# A nanobody interface on a Kribbella Y4mF family regulator

The target is a Y4mF family transcriptional regulator from Kribbella, and the sequence used may represent one domain of it.

Target sequence: MEIRSAHDLGAAVRQARARRRLTQEQLAREAGVSREWLIRLERGHARLELQLVLNTLAAAGLTLLVSDDDAATEDPTETAWEEVFSPLTAREPEHRRAVDG

The site combines helical residues (Arg20, Ala28 to Ala31, Gln51, Leu52, Asn55, Ala58 and Ala59) with loop residues (Gly32 to Ser34, and Glu49). The binder is a 113-residue nanobody.

Starting design: QVQLQESGGGLVQPGGSLRLSCAASGTSIRYNLMGWYRQAPGKERELVASINYLGGPYYAESVEGRFTISRDNVKNTLYLQMNSLKPEDTAMYYCRDKSYNSWGQGTQVTVSS

Folding the sequences together gives this model.
Amino acid sequence: MEIRSAHDLGAAVRQARARRRLTQEQLAREAGVSREWLIRLERGHARLELQLVLNTLAAAGLTLLVSDDDAATEDPTETAWEEVFSPLTAREPEHRRAVDG
Amino acid sequence: QVQLQESGGGLVQPGGSLRLSCAASGTSIRYNLMGWYRQAPGKERELVASINYLGGPYYAESVEGRFTISRDNVKNTLYLQMNSLKPEDTAMYYCRDKSYNSWGQGTQVTVSS
């Protein structure tokens, strides 16, 4: 799943919570945050404590993975999973990636 | 590389107390969502308590008011203070770093009359 904004992250949390059949109150309690704080996260509020956001993702069973936009460029050592889930539209022209050296 | 080592379990009478410790190595737990889980024979492992990096705790209903989760960032150690213990608290107790999905080996708590 591609996350480009606080809104995307909030939607991901809401979807993960729904899959676990948890209420906002239940997830907030597991993450040690208030229900109101979780509501703000799920709505995409941009001014939240970053580390609490990460703890809440862990409580929801989510892992953040960060990939370089250059990873969309074909690399024979990379797995097909990145091509299925990555933003292929960000691929760079190949000649700009001339061999180092 | 993250290692979690539980200690402090044992045999105790109903109404008694135990303090479980979970020493972490290979990483700092300062920013992590940490938790205690337990598994009784024939049952699924269940979350007992968790604590976020600001000290915001969660407790399962069955232990609320009796158990206290805490963290010492200097010793890199997670604690579970268990008071007013009941026979139904008998289980293997596991420390978990939920941020890295790492588990300890467990420590047995037995509450018998």
């Amino acid at each position: 799943m591609e996350i480009r904004s606080a809104h995307d992250l909030g939607a991901a949390v809401r979807q993960a919570r729904a899959r676990r059949r948890l209420t906002q109150e239940q997830l907030a309690r597991e993450a040690g945050v208030s229900r109101e704080w979780l509501i703000r996260l799920e709505r995409g509020h941009a001014r939240l404590e970053l580390q609490l956001v990460l703890n809440t993702l862990a409580a929801a069973g989510l892992t953040l993975l960060v990939s370089d936009d250059d990873a969309a460029t074909e690399d024979p050592t990379e797995t097909a999973w990145e091509e299925v889930f990555s933003p292929l539209t960000a691929r760079e022209p190949e000649h700009r990636r001339a061999v180092d050296g | 590389q993250v290692q979690l080592q539980e200690s402090g379990g044992g045999l105790v009478q109903p109404g008694g107390s135990l303090r479980l410790s979970c020493a972490a190595s290979g990483t700092s737990i300062r920013y992590n969502l940490m938790g205690w889980y337990r598994q009784a024979p024939g049952k699924e492992r269940e979350l007992v308590a968790s604590i976020n990096y600001l000290g915001g705790p969660y407790y399962a209903e069955s232990v609320e008011g009796r158990f206290t989760i805490s963290r010492d960032n200097v010793k890199n150690t997670l604690y579970l203070q268990m008071n007013s213990l009941k026979p139904e608290d008998t289980a293997m107790y596991y420390c978990r770093d939920k941020s890295y999905n790492s588990w300890g080996q467990g420590t047995q708590v037995t509450v018998s009359s």

Numbering runs sequentially along each chain and follows no antibody scheme. All structures and outcomes here are computed predictions, with no assay behind them. Each candidate is made from the current lead, the best design so far, and compared with it.

## CDR3 and CDR1

The first candidate has arginine in place of Lys98, in CDR3, and outperforms the starting design in silico. Both side chains only graze the target's Glu30, Ala58 and Ala59, so the contacts do not explain the gain. Arginine keeps the positive charge and offers more hydrogen-bond donors, which may suit the nearby carboxylate and backbone carbonyls. Arg98 is carried forward.

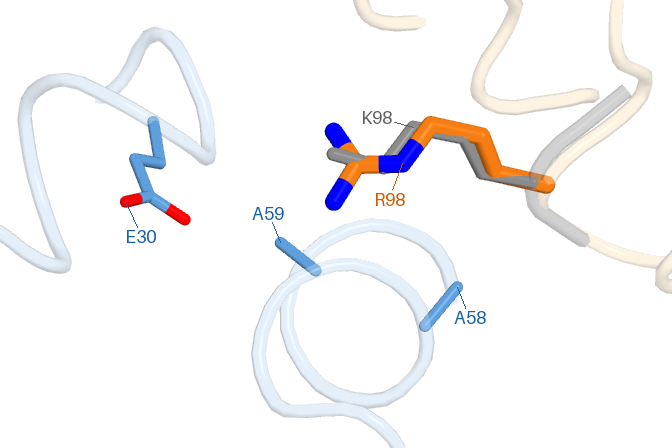
Arginine (orange) in place of Lys98 (gray), with the target's Glu30, Ala58 and Ala59 in blue. Only one of the repeated predictions is pictured each time, with dashes for its possible hydrogen bonds; some don't hold up in repeat predictions, and the text doesn't count them.

With methionine in place of Tyr31 and arginine in place of Leu33, both in CDR1, the candidate scores far below the current lead. Tyr31 lies against the target's Gln51 and hydrogen-bonds through its backbone to Gln51 and Asn55, while Leu33 rests on Asn55, Ala58 and Ala59. The variant cannot be placed reliably on the target. A charge may sit poorly on those alanines, or the lost ring may matter, but the two edits cannot be separated.

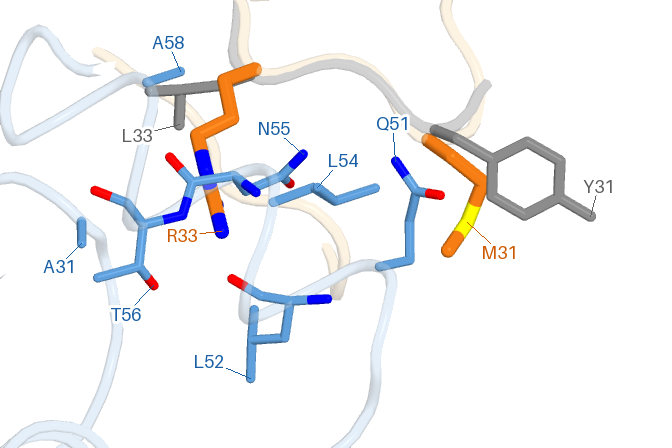
Methionine in place of Tyr31 and arginine in place of Leu33, laid onto the earlier pose beside target residues including Gln51, Asn55 and Ala58.

## CDR2 across the helices and loops

Arginine in place of Tyr53, in CDR2, underperforms in silico by a wide margin. The tyrosine contacts the target's Gln51, Leu52 and Asn55, and its backbone hydrogen-bonds to Asn55. With arginine, no dependable binding geometry is predicted. These contacts are all with uncharged residues, so a long cationic side chain may be hard to accommodate, even with the target's Glu49 nearby.

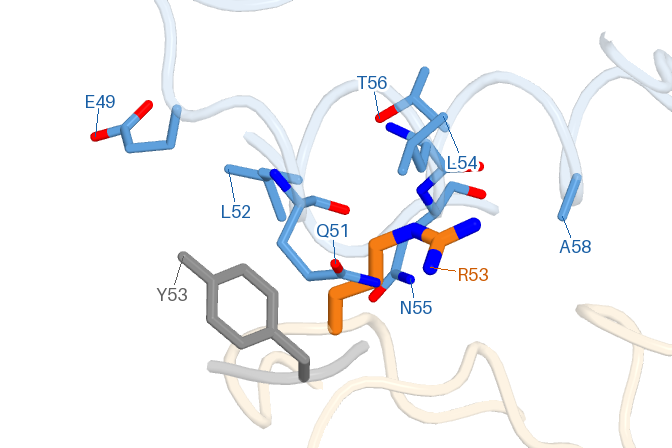
Arginine in place of Tyr53, laid onto the earlier pose near the target's Glu49, Gln51, Leu52 and Asn55.

A candidate with histidine in place of Tyr58, further along CDR2, scores far below the current lead. The tyrosine ring lies against the target's Arg29 and Glu30, whereas the histidine variant finds no convincing placement. A smaller, more polar ring probably covers the aliphatic stems of those side chains less well.

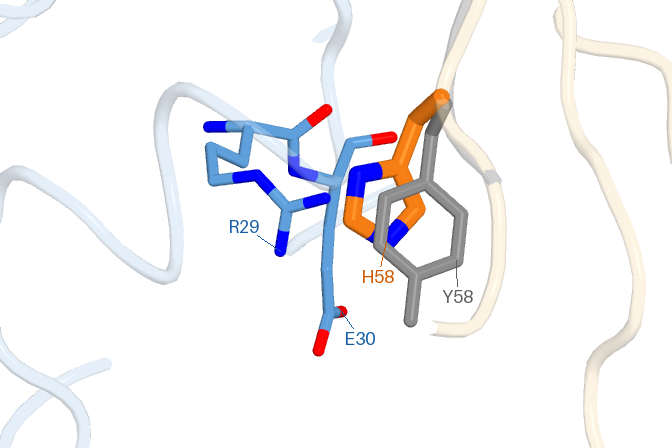
Histidine in place of Tyr58, laid onto the earlier pose with the target's Arg29 and Glu30.

Proline in place of Ser50, at the start of CDR2, scores above the current lead. Serine makes only marginal contact with the target's Glu30 in that design, while the proline ring sits against it. The binder's Arg98 also gains contact with the target's Ala58. In exchange, the binder loses contacts from Leu33 to Ala58 and from Tyr58 to Glu30, along with a backbone hydrogen bond from Tyr59 to Arg29. A compact nonpolar ring against the glutamate, perhaps helped by a stiffer backbone, seems to outweigh these losses. Pro50 is kept.

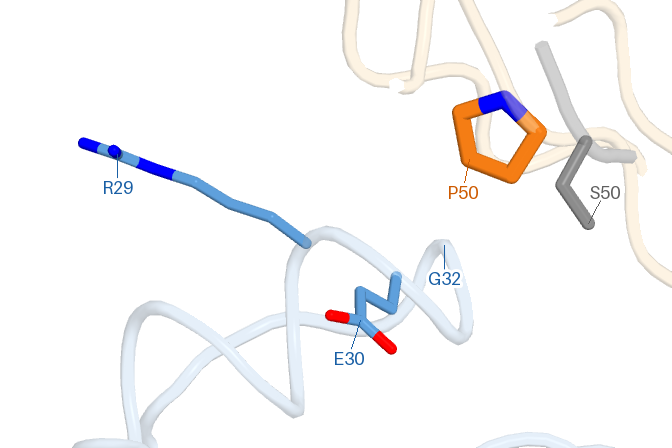
Proline in place of Ser50, with the target's Arg29, Glu30 and Gly32.

## Where CDR1 and CDR2 meet the site

The next candidate combines aspartate in place of Asn32, in CDR1, with alanine in place of Pro57, in CDR2, and outperforms the current lead in silico. Binder residue 32 brushes the target's Asn55 both before and after. Pro57 has no persistent contact, and Ala57 just reaches the target's Gly32. The clearer change is at the binder's Tyr53, which gains a hydrogen bond to the target's Glu49 and close contact with Glu49 and Leu52. This suggests that CDR2 seats itself differently, although this comparison alone cannot credit either edit. Both are carried forward.

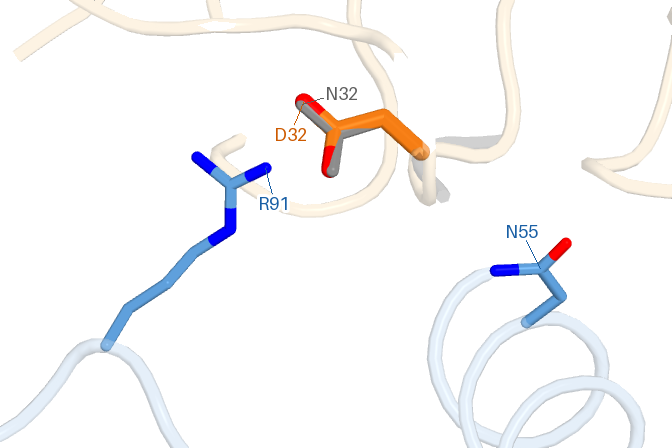
Aspartate in place of Asn32, with the old binder laid onto the new pose and the target's Asn55 and Arg91 drawn.

Arginine in place of Leu33 (CDR1), together with valine in place of Leu54 (CDR2), scores far below the current lead. Here Leu33 covers the target's Ala31, Asn55 and Ala59, and Leu54 meets the target's Leu52. The model gives no trustworthy arrangement for the variant. Arg33 has now appeared in two poorly ranked candidates, consistent with a charge being unwelcome on this largely nonpolar patch. It is never tested alone, however, and the shorter valine could contribute.

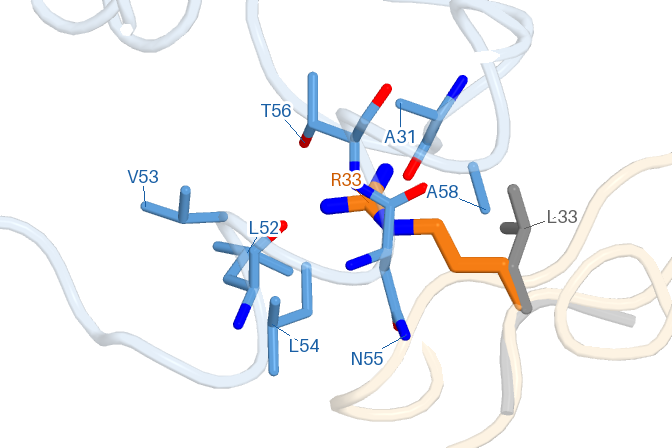
Arginine in place of Leu33, laid onto the earlier pose among target residues including Ala31, Leu52, Asn55 and Ala58.

With alanine in place of Gly56, in CDR2, the candidate underperforms heavily in silico. Either residue only skims the target's Gly32, but the binder's Asn52 loses its hydrogen bond to the backbone of the target's Ala31 and its contact with Asn55. Glycine can adopt backbone angles that are costly for alanine, so the added methyl group may distort the loop that positions Asn52.

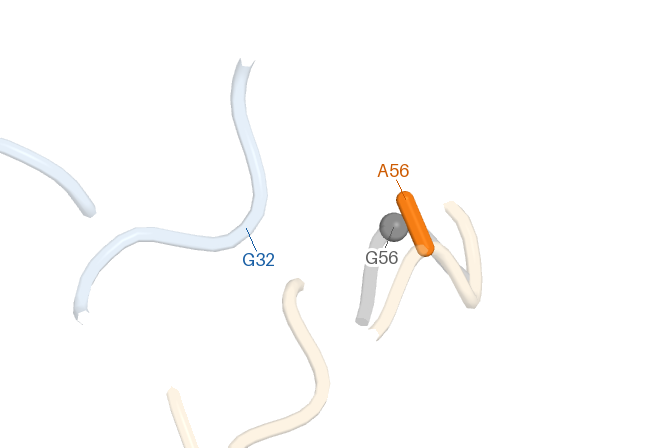
Alanine in place of Gly56, beside the target's Gly32.

Asparagine in place of Asp32 restores the original CDR1 residue and scores about level with the current lead. Amide and carboxylate alike make only glancing contact with the target's Asn55, so charge appears to matter little here. The earlier paired gain therefore more likely comes from alanine in place of Pro57, perhaps by freeing the CDR2 backbone. The lead retains Asp32.

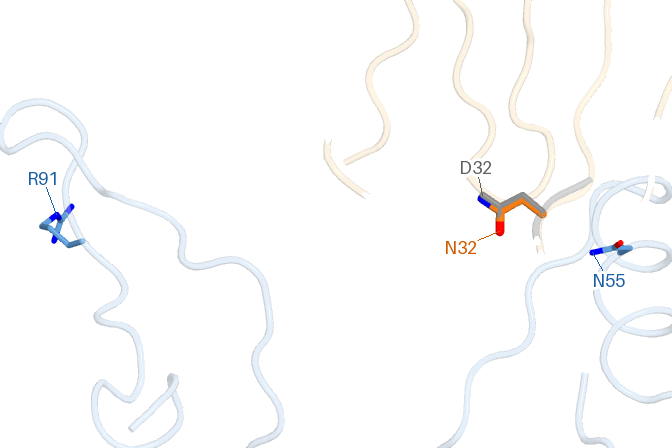
Asparagine in place of Asp32, with the target's Asn55 and Arg91.

## CDR2 and the surface around target Leu52

Histidine in place of Tyr53 scores far below the current lead. Like tyrosine, it hydrogen-bonds to the target's Glu49 and lies against Gln51 and Leu52. It gives up the wider contact with Glu49, and a side-chain hydrogen bond to Asn55 replaces the backbone one. The binder shifts, its Ser99 gaining a hydrogen bond to the target's Asn55 while its Asn52 loses contact with that residue. The lost backbone bond may matter, but these changes do not fully explain so large a drop.

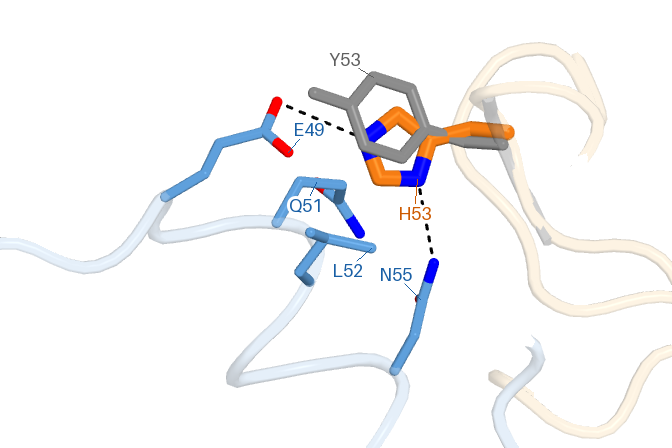
Histidine in place of Tyr53, with the old binder laid onto the new pose and the target's Glu49, Gln51, Leu52 and Asn55 drawn.

A candidate carrying aspartate in place of Tyr53 and isoleucine in place of Leu54 also underperforms greatly in silico. In the lead, these neighbors together cover the target's Glu49, Gln51 and Leu52, but the variant's position on the target is uncertain. Repulsion between Asp53 and the target's Glu49 is plausible, though this pair alone does not isolate it.

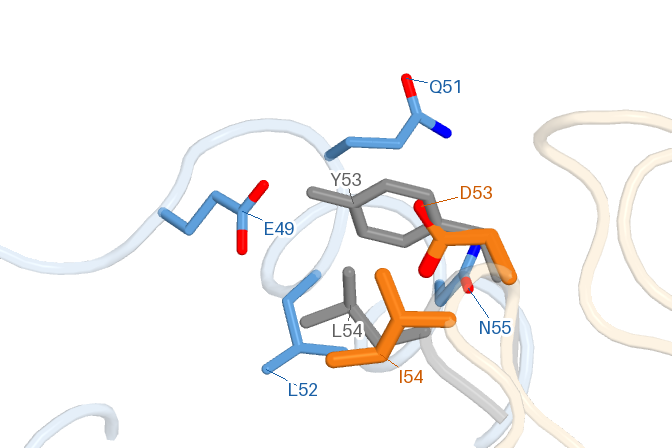
Aspartate in place of Tyr53 and isoleucine in place of Leu54, laid onto the earlier pose near the target's Glu49, Gln51, Leu52 and Asn55.

With arginine in place of Leu54, the design scores far below the current lead. The binder's leucine makes a hydrophobic contact with the target's Leu52, and no well-defined complex is predicted once arginine takes over. A charged group is probably a poor partner for that leucine, and the nearby Glu49 does not appear to compensate.

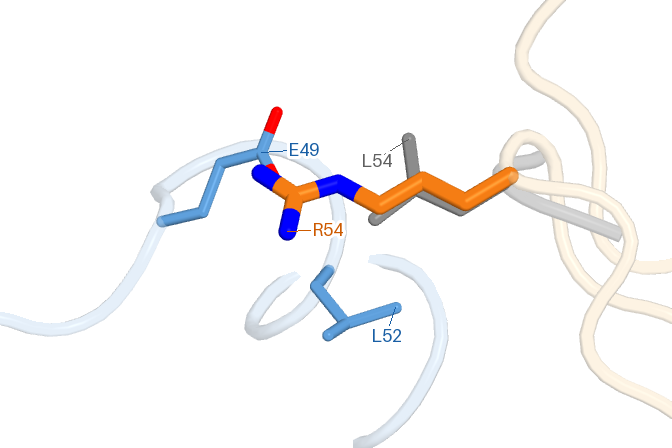
Arginine in place of Leu54, laid onto the earlier pose with the target's Glu49 and Leu52.

Glutamine in place of Ala57 performs much like the current lead in silico. Both residues sit at the fringe of the target's Gly32. The binder shifts and loses contacts from Asn52 to the target's Asn55 and from Tyr53 to Leu52, as well as the hydrogen bond from Arg98 to the Ala58 backbone. The contacts do not show why this costs so little. Tolerance of a longer polar side chain fits the idea that removing proline matters more than adding alanine. Ala57 stays.

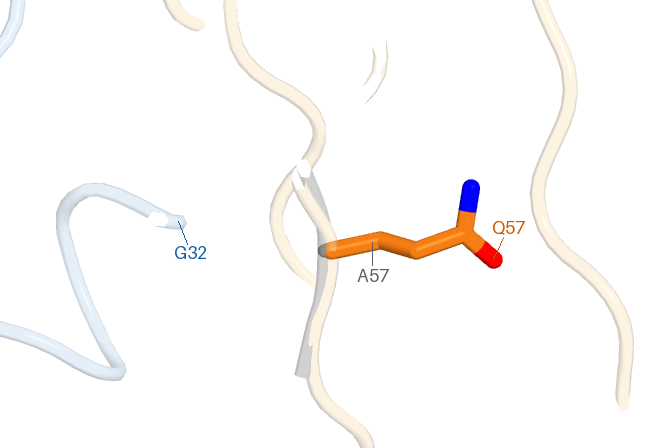
Glutamine in place of Ala57, beside the target's Gly32.

Serine in place of Tyr53 scores on a par with the current lead. The ring's contacts with the target's Glu49, Gln51 and Leu52 disappear, as does the hydrogen bond to Glu49. Serine keeps the backbone hydrogen bond to Asn55 and adds one from its hydroxyl, while the binder's Leu54 gains contact with Glu49. An aromatic ring is thus dispensable in the model. What serine and tyrosine share, an uncharged hydroxyl side chain and the backbone bond to Asn55, may count for more. The lead keeps Tyr53.

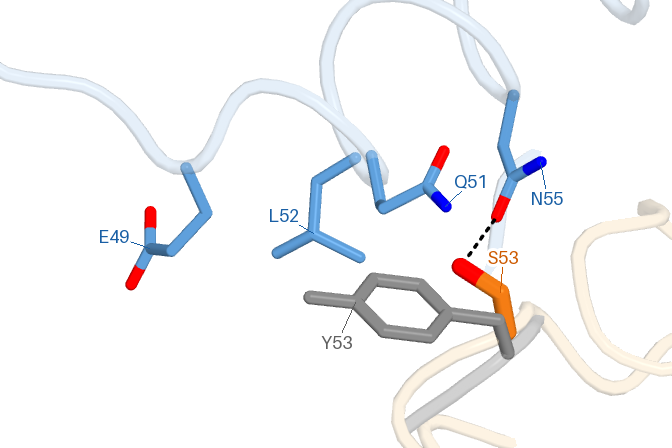
Serine in place of Tyr53, with the target's Glu49, Gln51, Leu52 and Asn55.

For isoleucine in place of Leu54, the score is essentially unchanged. Isoleucine lies against the target's Leu52 just as leucine does, suggesting that either nonpolar shape serves. This also points to Asp53 as the likely liability in the earlier pair containing Ile54. Leu54 is retained.

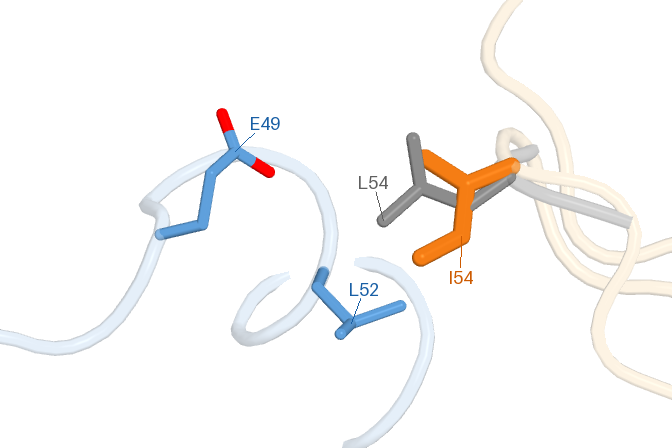
Isoleucine in place of Leu54, with the target's Glu49 and Leu52.

## CDR2 beside target Arg29

Tryptophan in place of Tyr59 underperforms the current lead substantially in silico. In this lead, the Tyr59 backbone again hydrogen-bonds to the target's Arg29. Tryptophan holds no lasting contact with the target, and the binder's Arg98 loses its hydrogen bond to the Ala58 backbone. Because the contact lost at position 59 belongs to the main chain, the bulkier ring may act indirectly, by disturbing how this strand lies.

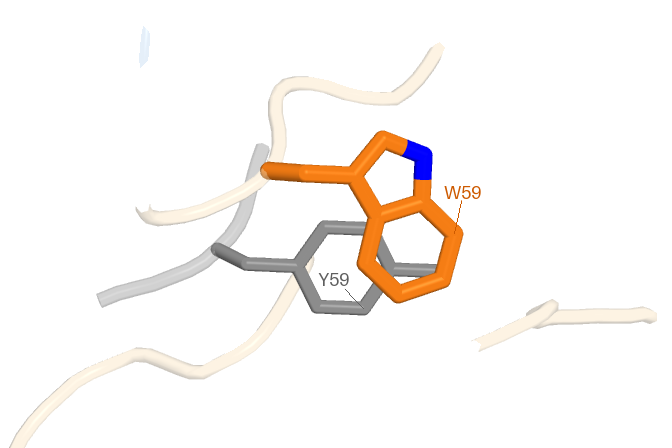
Tryptophan in place of Tyr59, with no target residue close enough to be drawn.

## The assembled interface

The best design overall carries Asp32, Pro50, Ala57 and Arg98. It scores far above the starting design, and its interface is predicted with confidence.

Final design: QVQLQESGGGLVQPGGSLRLSCAASGTSIRYDLMGWYRQAPGKERELVAPINYLGGAYYAESVEGRFTISRDNVKNTLYLQMNSLKPEDTAMYYCRDRSYNSWGQGTQVTVSS

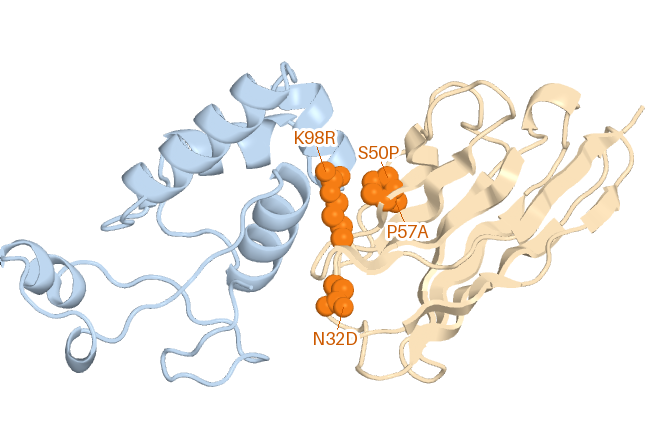
The final complex, with the target in pale blue, the binder in pale orange and side chains that differ from the start as orange spheres.

Around the target's Arg29 to Val33, the predictions favor proline over serine at binder position 50, which joins framework Leu47 against Glu30. They favor tyrosine at 58, covering Arg29, Gly32 and Val33 and hydrogen-bonding to the Val33 backbone. The binder's Asn52, never edited, hydrogen-bonds to the backbone of Ala31 and Gly32. At binder position 98, arginine is preferred to lysine. In the final model it forms a salt bridge with Glu30 and hydrogen-bonds to the backbone of Ala58 and Ala59, despite the like charge of the target's Arg20 nearby.

Along the target's Gln51 to Ala59, the predictions favor tyrosine or serine at binder position 53, with its backbone bonded to Asn55, and leucine or isoleucine at 54 against Leu52. The binder's Tyr31 and Leu33 complete this face, though they are edited only in pairs. Glycine at 56 and tyrosine at 59 appear to support the shape of CDR2, while 57 accepts alanine or glutamine and 32 accepts aspartate or asparagine.

The predictions argue against arginine or histidine at binder position 53, arginine at 54, alanine at 56, histidine at 58 and tryptophan at 59. On the less direct evidence of paired edits, they also disfavor arginine at 33, aspartate at 53 and proline at 57.